# A nanobody on the helical face of RimO

The starting design is a nanobody that lays all three CDR loops, and part of its framework, along a helix rich in acidic residues. Its target is the N-terminal MTTase domain of RimO, the ribosomal protein uS12 methylthiotransferase of Thermodesulfovibrio yellowstonii.

Target sequence: KNFTVITLGCPKNTVDSRHLIDALTKEGFYYVEEFKKADFVFINTCCFINDAKEESIDEILTAAKFKIDRKLIVFGCLSKRYGKELEKEIPEIDAVFGVDEKDKIIDYIKQFSK

Starting design: EVQLVESGGGLVQAGGSLRLSCAASGFSVGRNGMDWYRQAPGKQRVVVASITRRLTPLYSNSVKGRFTISRDNAKNTVYLQMNSLKPEDTAVYYCAARIFPPGSIKFKEYWGQGTQVTVSS

Co-folded model of the target and the binder:
């Protein structure tokens, strides 16, 4: 199964995304850069300033509009602060995880890869 | 004041091409997600293409490979290049933008008036 990670905001998110990519690759998933090739789309969100928050929500909304036969997973600090509101406003989101929930993300994804 | 004005629609034979323009004012097309939607007679308005700061442009399956969304930040304009047009592409095409009020995660969606595209067989 192919996955991609869209990393938003700050340098810490870049590191967190690399760790997630490494962990999922170790579990037998394949990283792809292109959205259209991915079975799983992860969006690593940022909420430190209004511009980053707006960018994160805008990227989620756009990905949601084109969600066909793929999973949309949102994580990072916007998810921690606004997760319930995001799920309510954007029902296309399949799962929301907080900043420190990488292990839960891995467990979630493994259920689709028997 | 936010405004979106579509142009470039018209009557075209199947197999032909059109380029739609969406001129924006009151915000920057380079900083906001921009969408093209269409609404065929008697049907719901559906997204056909989107562009954001980060994502590679995305397309619905019905237009993939035939339509291209692009933007010109200097002109503050978004385009939809439509090639290999089919009669089922006949619709009113709308440009839309998502604008966030300061300090809010809620956004306001702005729409243009629409431009008619008619593809004859």
């Amino acid at each position: 199964k192919n996955f991609t990670v869209i990393t938003l905001g700050c340098p810490k998110n870049t590191v967190d995304s690399r760790h997630l990519i490494d962990a999922l690759t170790k579990e037998g998933f394949y990283y792809v850069e292109e959205f259209k090739k991915a079975d799983f789309v992860f969006i690593n969100t940022c909420c430190f300033i209004n511009d980053a928050k707006e960018e994160s929500i805008d990227e989620i909304l756009t990905a949601a509009k084109f969600k066909i036969d793929r999973k949309l997973i949102v994580f990072g600090c916007l998810s921690k602060r606004y997760g319930k509101e995001l799920e309510k406003e954007i029902p296309e989101i399949d799962a929301v995880f907080g900043v420190d929930e990488k292990d839960k993300i891995i467990d979630y994804i493994k259920q689709f890869s028997k | 004041e936010v405004q979106l004005v579509e142009s470039g629609g018209g009557l075209v034979q199947a197999g032909g091409s059109l380029r739609l323009s969406c001129a924006a004012s009151g915000f920057s097309v380079g900083r906001n997600g921009m969408d093209w939607y269409r609404q065929a007679p008697g049907k719901q308005r559906v997204v056909v293409a989107s562009i954001t700061r980060r994502l590679t442009p995305l397309y619905s399956n019905s237009v993939k490979g035939r339509f291209t969304i692009s933007r010109d930040n200097a002109k503050n304009t978004v385009y939809l290049q439509m090639n290999s047009l089919k009669p089922e592409d006949t619709a009113v095409y709308y440009c839309a933008a998502r604008i966030f009020p300061p300090g809010s995660i809620k956004f306001k969606e702005y729409w243009g008036q629409g431009t008619q595209v008619t593809v004859s067989s």

Numbering is sequential along each chain and follows no antibody scheme. Every structure and binding outcome here comes from computation, not from experiment.

CDR1 meets target D51 and D58, while CDR2 covers target E55, E59, T62 and F66 and reaches a nearby strand. CDR3 lies against target E54, I57, D58 and L61. The binder's D35, Y37 and V47 gather around target K65. Each round alters the template, meaning the best design so far, which at first is the starting design.

## CDR1 and CDR2 along the acidic helix

Q: Round 1 makes the change T52K in CDR2. What does a lysine do here?

A: It is predicted to weaken binding. Binder T52 hydrogen bonds to target E59 and rests against both E59 and T62. Lysine keeps the packing and forms a salt bridge with E59, but binder R54 loses its hold on target T7 and L8, and binder D35 stops packing against target K65. The longer side chain may disturb its neighbours by more than the charge pair repays.

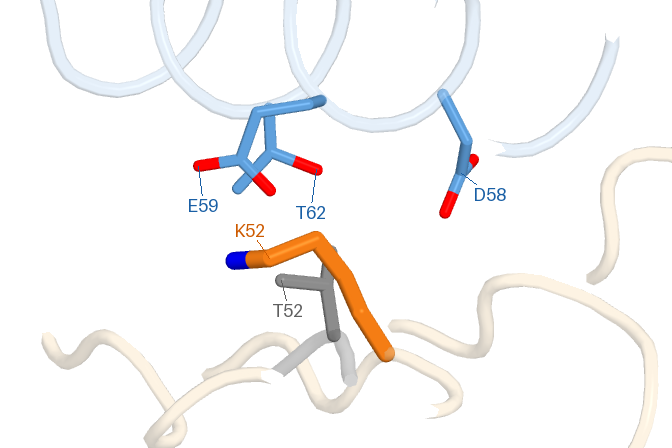
Binder change T52K beside target D58, E59 and T62, with the old side chain gray, the new one orange and target residues blue. Each close-up shows one of several predicted models, with close polar atoms joined by dashes; the description keeps to bonds found in a majority of the models.

Q: How does G33K/G103S, spanning CDR1 and CDR3, fare in round 2?

A: The design is far less likely to bind, by the model. In the template, the backbone of binder G33 hydrogen bonds to target D58, and binder G103 only grazes target N50. The variant cannot be placed reliably on the target. Crowding at position 33 is plausible, though this round cannot separate the two changes.

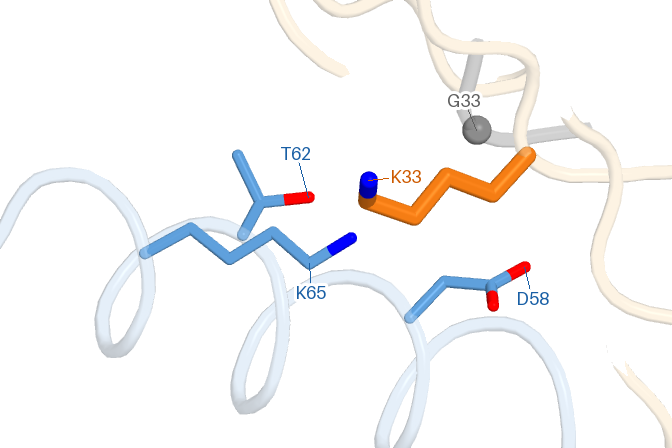
Binder change G33K with target D58, T62 and K65.

Q: Round 3 tries N32S in CDR1. Does a smaller polar side chain matter?

A: Predicted binding is about the same, and the template keeps N32. Asparagine and serine each just brush target D58, so there seems to be little to gain or lose.

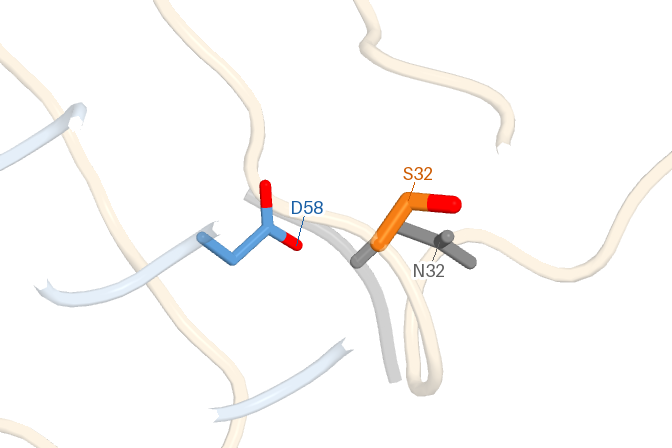
Binder change N32S beside target D58.

Q: In round 4, R54K exchanges one positive residue for another in CDR2. What follows?

A: Predicted binding is essentially unchanged. Arginine forms a salt bridge with target E55 and a hydrogen bond to the backbone of target T7. Lysine gives these up but still lies against target L8 and E59, with its backbone bonded to E59. The lost interactions therefore look dispensable here, although R54 stays in the template.

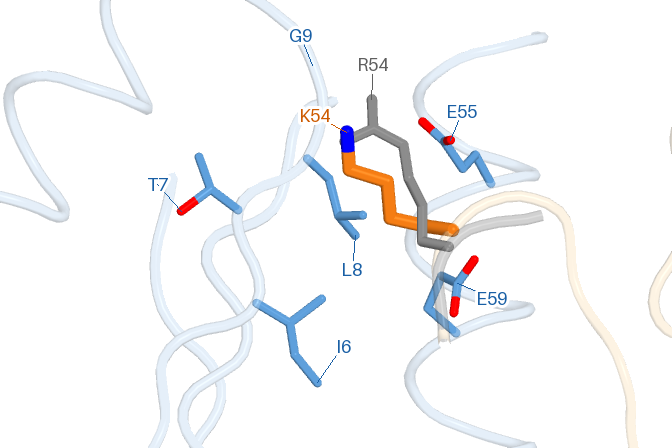
Binder change R54K among target T7, L8, E55 and E59.

Q: What happens when round 5 puts an aromatic ring into CDR1 with G33Y?

A: Predicted binding is greatly reduced. Glycine bonds through its backbone to target D58, whereas the tyrosine variant has no dependable modelled arrangement. Glycine has no side chain and can adopt unusual backbone angles, and either property could be what lets the loop approach the helix.

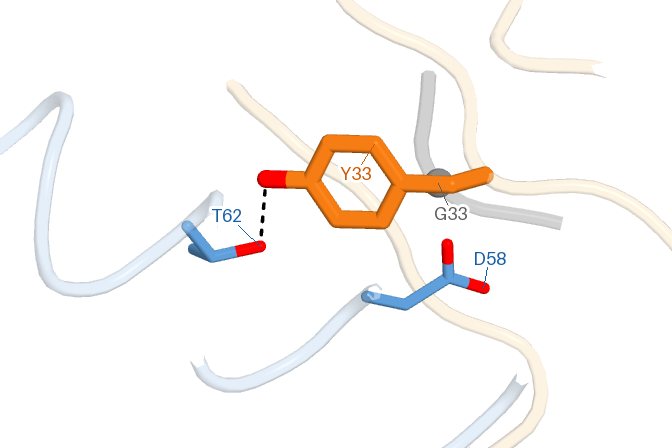
Binder change G33Y with target D58 and T62.

Q: Round 6 brings Y59R, at the end of CDR2. Does the added charge register?

A: The design is about as likely to bind as before, by the model, and the change is set aside. Tyrosine and arginine both make only glancing contact with target F66, which probably explains why such different side chains are tolerated.

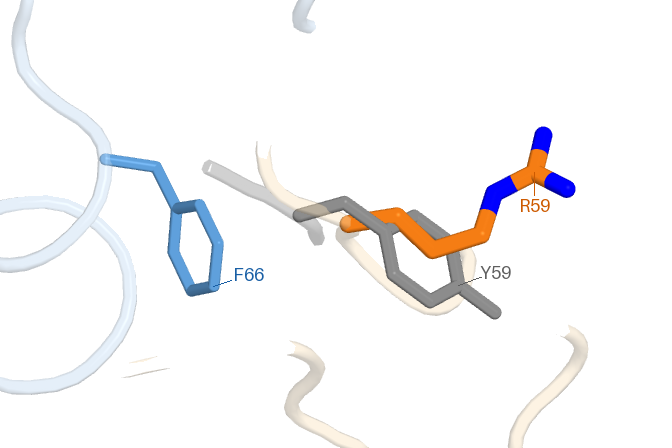
Binder change Y59R near target F66.

## CDR3 and its neighbouring loops

Q: Round 7 combines changes in CDR2 and CDR3 as T52S/F100P. How do two smaller residues fare?

A: They are predicted to improve binding, and both enter the template. Binder S52 keeps the hydrogen bond to target E59 and the contact with target T62. Binder F100 covers target E54, I57 and D58, while proline touches only E54.

Meanwhile, binder R98 gains a hydrogen bond to the backbone of target D58 and settles against target T62 and K65. Less bulk may let this arginine seat more closely, but neither change can take the credit alone.

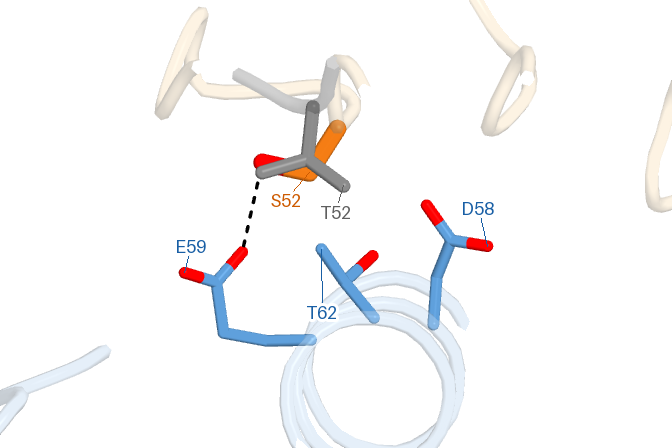
Binder change T52S beside target D58, E59 and T62.

Q: Round 8 returns to the same CDR3 position with P100H. What does histidine do?

A: It leaves predicted binding about level, so P100 stays. Histidine reaches target I57 as well as E54, and the backbone of binder G103 gains hydrogen bonds to target K53 and E54. However, binder R98 loses its bond to the target D58 backbone and its packing against T62. The gains and losses may cancel.

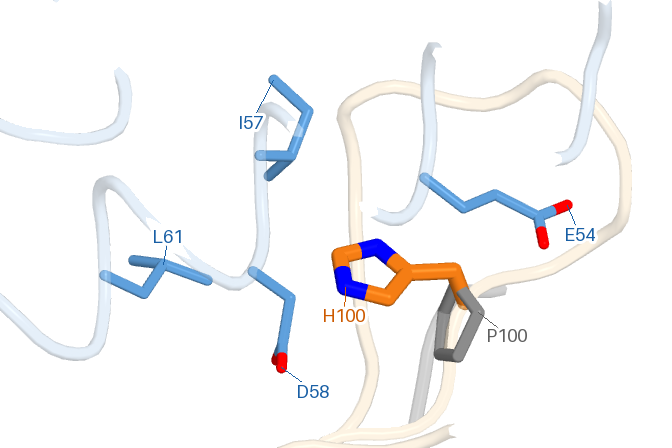
Binder change P100H with target E54, I57, D58 and L61.

Q: What comes of the aromatic exchanges Y59W/F107Y in round 9?

A: The pair is predicted to impair binding. Binder W59 gains a backbone hydrogen bond to target K36. In CDR3, F107 lies across target E54, I57, D58 and L61, and tyrosine trades the E54 packing for a hydrogen bond to that residue's backbone. Binder R98 also stops packing against target T62. A hydroxyl may suit this snug site poorly, though either change could be responsible.

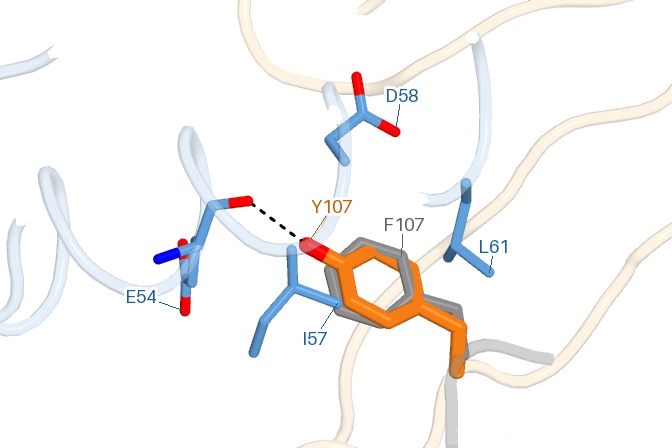
Binder change F107Y against target E54, I57, D58 and L61.

Q: Round 10 tries G33M. How does a flexible, nonpolar side chain do in CDR1?

A: It is predicted to weaken binding severely. The template's backbone bond to target D58 gives way to a complex too uncertain to interpret. Methionine is neither charged nor aromatic, which suggests that the difficulty lies in replacing glycine itself.

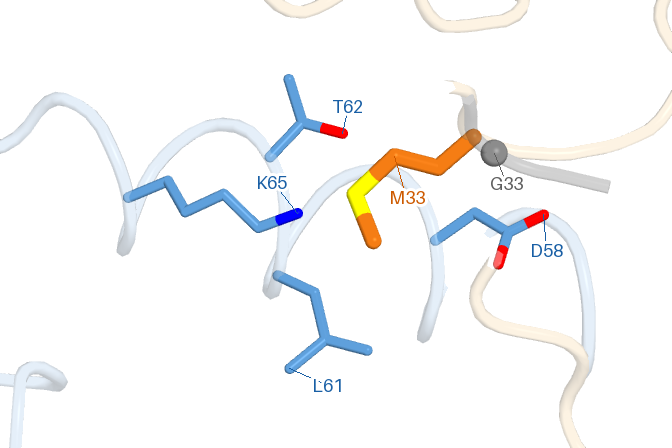
Binder change G33M with target D58, L61, T62 and K65.

## The loops around target D51, D58 and E59

Q: In round 11, L55G removes a side chain from CDR2. What is the effect?

A: Predicted binding is improved, and G55 is carried forward. Although L55 touches the target in the starting design, it has no stable contact in this template, and neither does glycine. The differences lie next door: binder R53 shifts its packing from target E55 to D58 and adds a backbone hydrogen bond there. Binder R54 gains a salt bridge with target E59 while releasing target T7. Glycine may allow a turn that presents both arginines better.

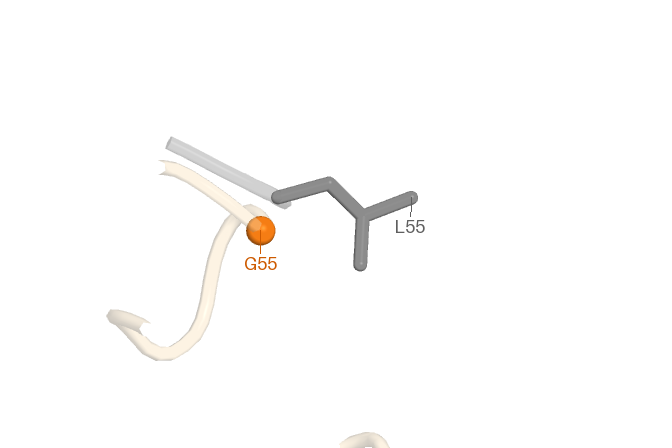
Binder change L55G, with no target residue near enough to be drawn.

Q: Asparagine often stands in for glycine in turns. How does G33N fare in round 12?

A: By the model, this design is much less likely to bind. No trustworthy placement emerges to compare with glycine's backbone bond to target D58. Since even asparagine is not accepted, lack of room is a reasonable inference.

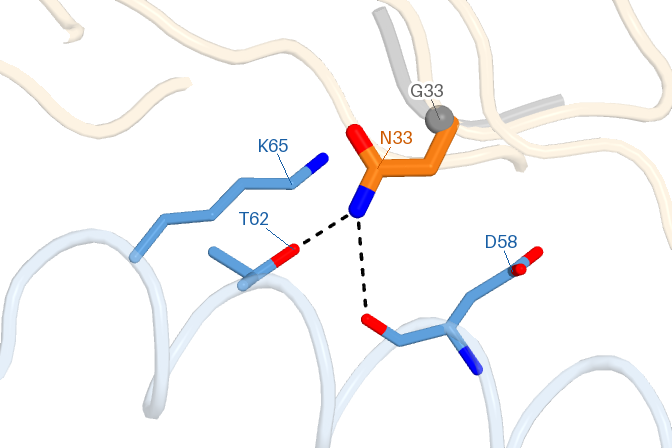
Binder change G33N with target D58, T62 and K65.

Q: Round 13 moves one residue back, to N32H. What does a ring do there?

A: Predicted binding hardly moves, and the template is kept. Neither residue holds a lasting contact with the target, so this side chain probably sits clear of the interface.

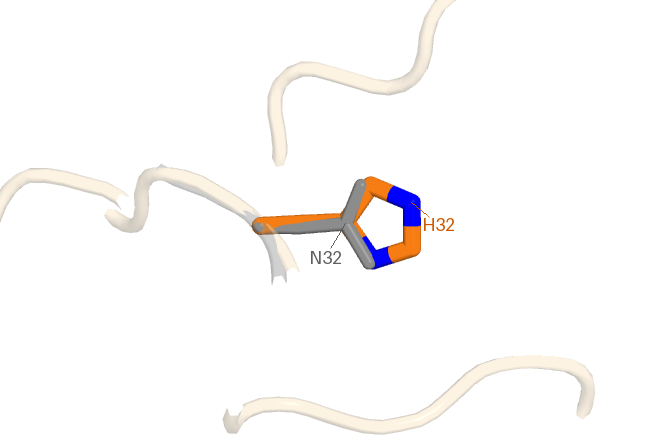
Binder change N32H, with no target residue in drawing range.

Q: What does R31K, also in CDR1, do in round 14?

A: It has no clear effect on predicted binding and is not adopted. Arginine forms a salt bridge with target D51, while lysine finds no regular partner. Salt bridges exposed to water often contribute little, which may be the case here.

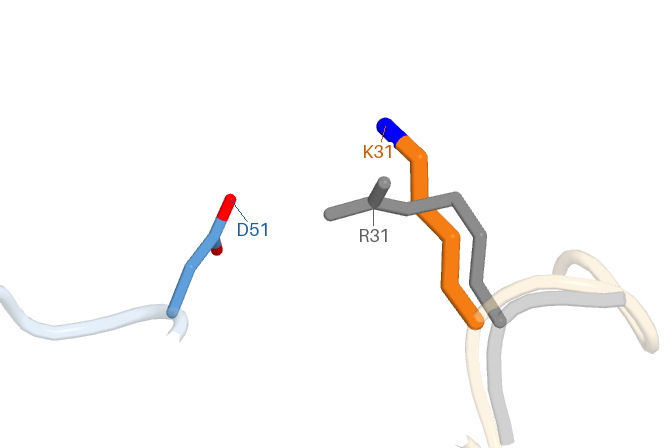
Binder change R31K beside target D51.

Q: Round 15 alters CDR2 and CDR3 with Y59I/R98K. How does the pair compare with the template?

A: Predicted binding is sharply reduced. Binder position 59 only skims target F66 with either residue. Binder R98, however, forms a salt bridge with target D58, hydrogen bonds to the D58 backbone and T62, and lies against L61, T62 and K65. Lysine keeps only the L61 contact. Binder Y37 also loses its bond to target K65, and binder P100 and F107 leave target E54.

Arginine's flat guanidinium group can bond in several directions over a wider span than lysine's amine. That makes R98K the likelier cause, although it is not tested alone.

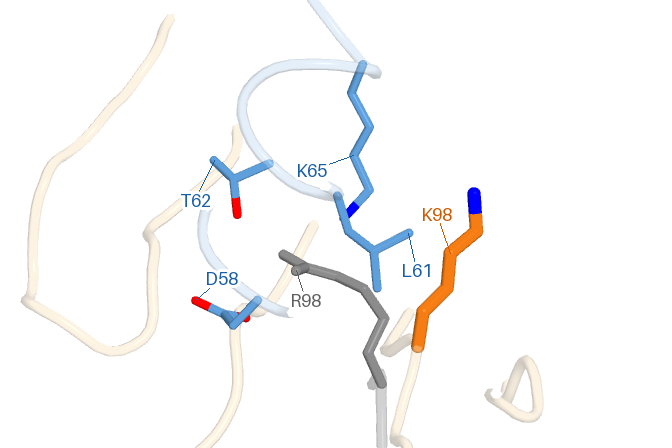
Binder change R98K among target D58, L61, T62 and K65.

## The flanks of CDR1 and CDR2

Q: Round 16 replaces a CDR2 proline through P57I. What follows?

A: The change is predicted to strengthen binding, and it joins the template. Neither proline nor isoleucine keeps a contact with the target, but the adjacent binder T56 now rests against target E59. Removing proline's backbone constraint may let the loop settle, though the contacts offer only a partial explanation.

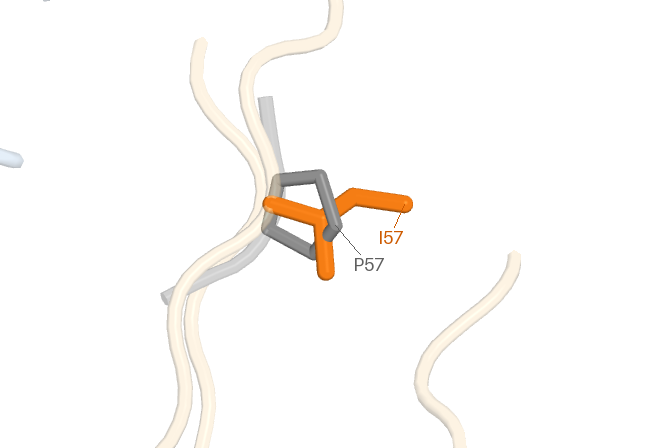
Binder change P57I, with no target residue close enough to show.

Q: How does G30S, at another CDR1 glycine, do in round 17?

A: Predicted binding is effectively unchanged, and G30 stays. Neither residue engages the target consistently. Unlike binder position 33, this site appears to have room for a small side chain.

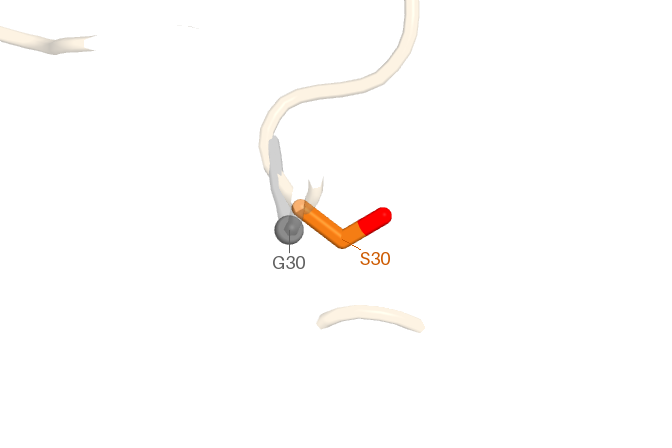
Binder change G30S, with no target residue near enough to appear.

Q: Round 18 tries R31H. Does a shorter, mostly neutral residue make a difference?

A: The model finds the design about equally likely to bind, so R31 remains. The salt bridge with target D51 disappears, and histidine forms nothing stable in its place. Together with R31K, this suggests that the bridge is optional.

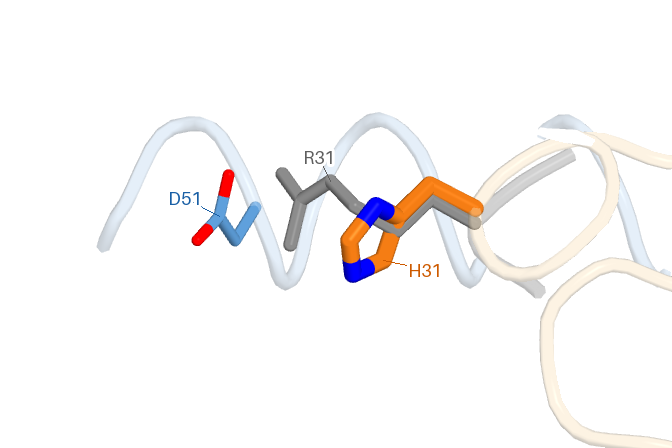
Binder change R31H beside target D51.

Q: What do the CDR2 changes R54T/L58Y do in round 19?

A: Together they are predicted to impair binding, and the template stands. Binder T54 still touches target E55, but it loses target L8 and replaces the E59 salt bridge with a hydrogen bond. Binder Y58 keeps leucine's contacts with target F35, T62 and F66 and adds A63. Elsewhere, binder T56 stops packing against target E59, as does binder I105 against target Y82. Lost reach and charge at 54, or extra bulk at 58, could account for the result.

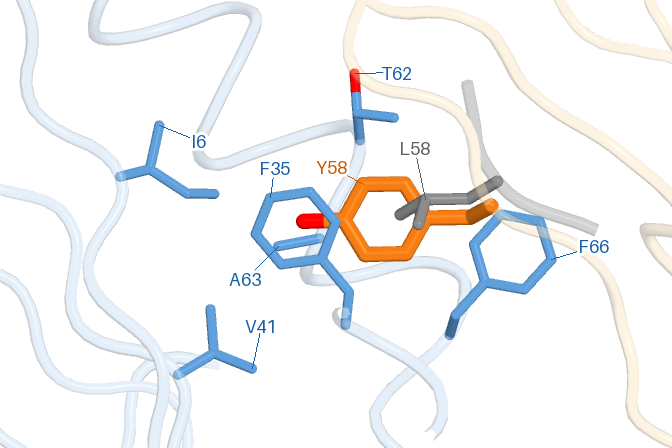
Binder change L58Y among target F35, T62, A63 and F66.

## The whole interface

The best design in the series carries T52S/L55G/P57I/F100P. By the model, it is far more likely to bind than the starting design, and its interface is predicted with confidence.

Final design: EVQLVESGGGLVQAGGSLRLSCAASGFSVGRNGMDWYRQAPGKQRVVVASISRRGTILYSNSVKGRFTISRDNAKNTVYLQMNSLKPEDTAVYYCAARIPPPGSIKFKEYWGQGTQVTVSS

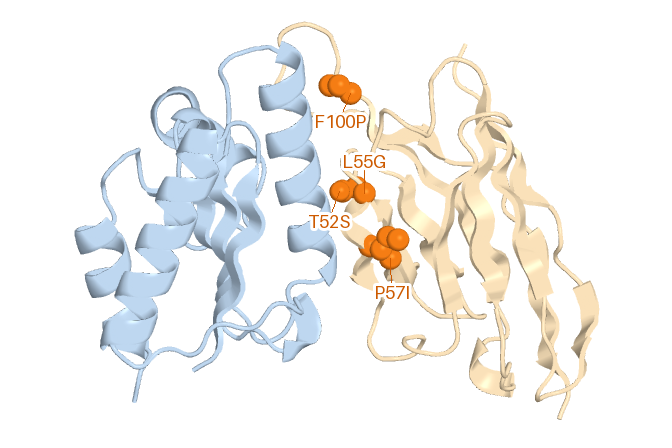
The final complex, with the target pale blue, the binder pale orange and side chains that differ from the start as orange spheres.

The predictions favor a close fit around target D58 and T62. Keep glycine at binder position 33, where every replacement tried leaves the complex unsettled. Keep arginine at 98 for its network of polar and packing contacts, bearing in mind that the evidence comes from a paired change.

Around target E59, the predictions favor a small hydroxyl side chain at binder position 52 and a long positive one at 54. Glycine at binder position 55 and isoleucine at 57 seem to help indirectly, by shaping the loop. On either side, binder L58 covers target F35 and F66, and binder F107 and I105 provide nonpolar cover for target I57. Proline and histidine serve about equally at binder position 100. Binder D35, Y37 and E109 partner target K65, though no round tests them.

Avoid lysine at binder position 52, and be wary of tyrosine at 58 or 107, each part of a pair that reduces predicted binding. The single changes at binder positions 30, 31, 32 and 59 make little difference. Overall, the predictions favor loops that sit closely against the acidic helix and leave the central arginines room to engage it.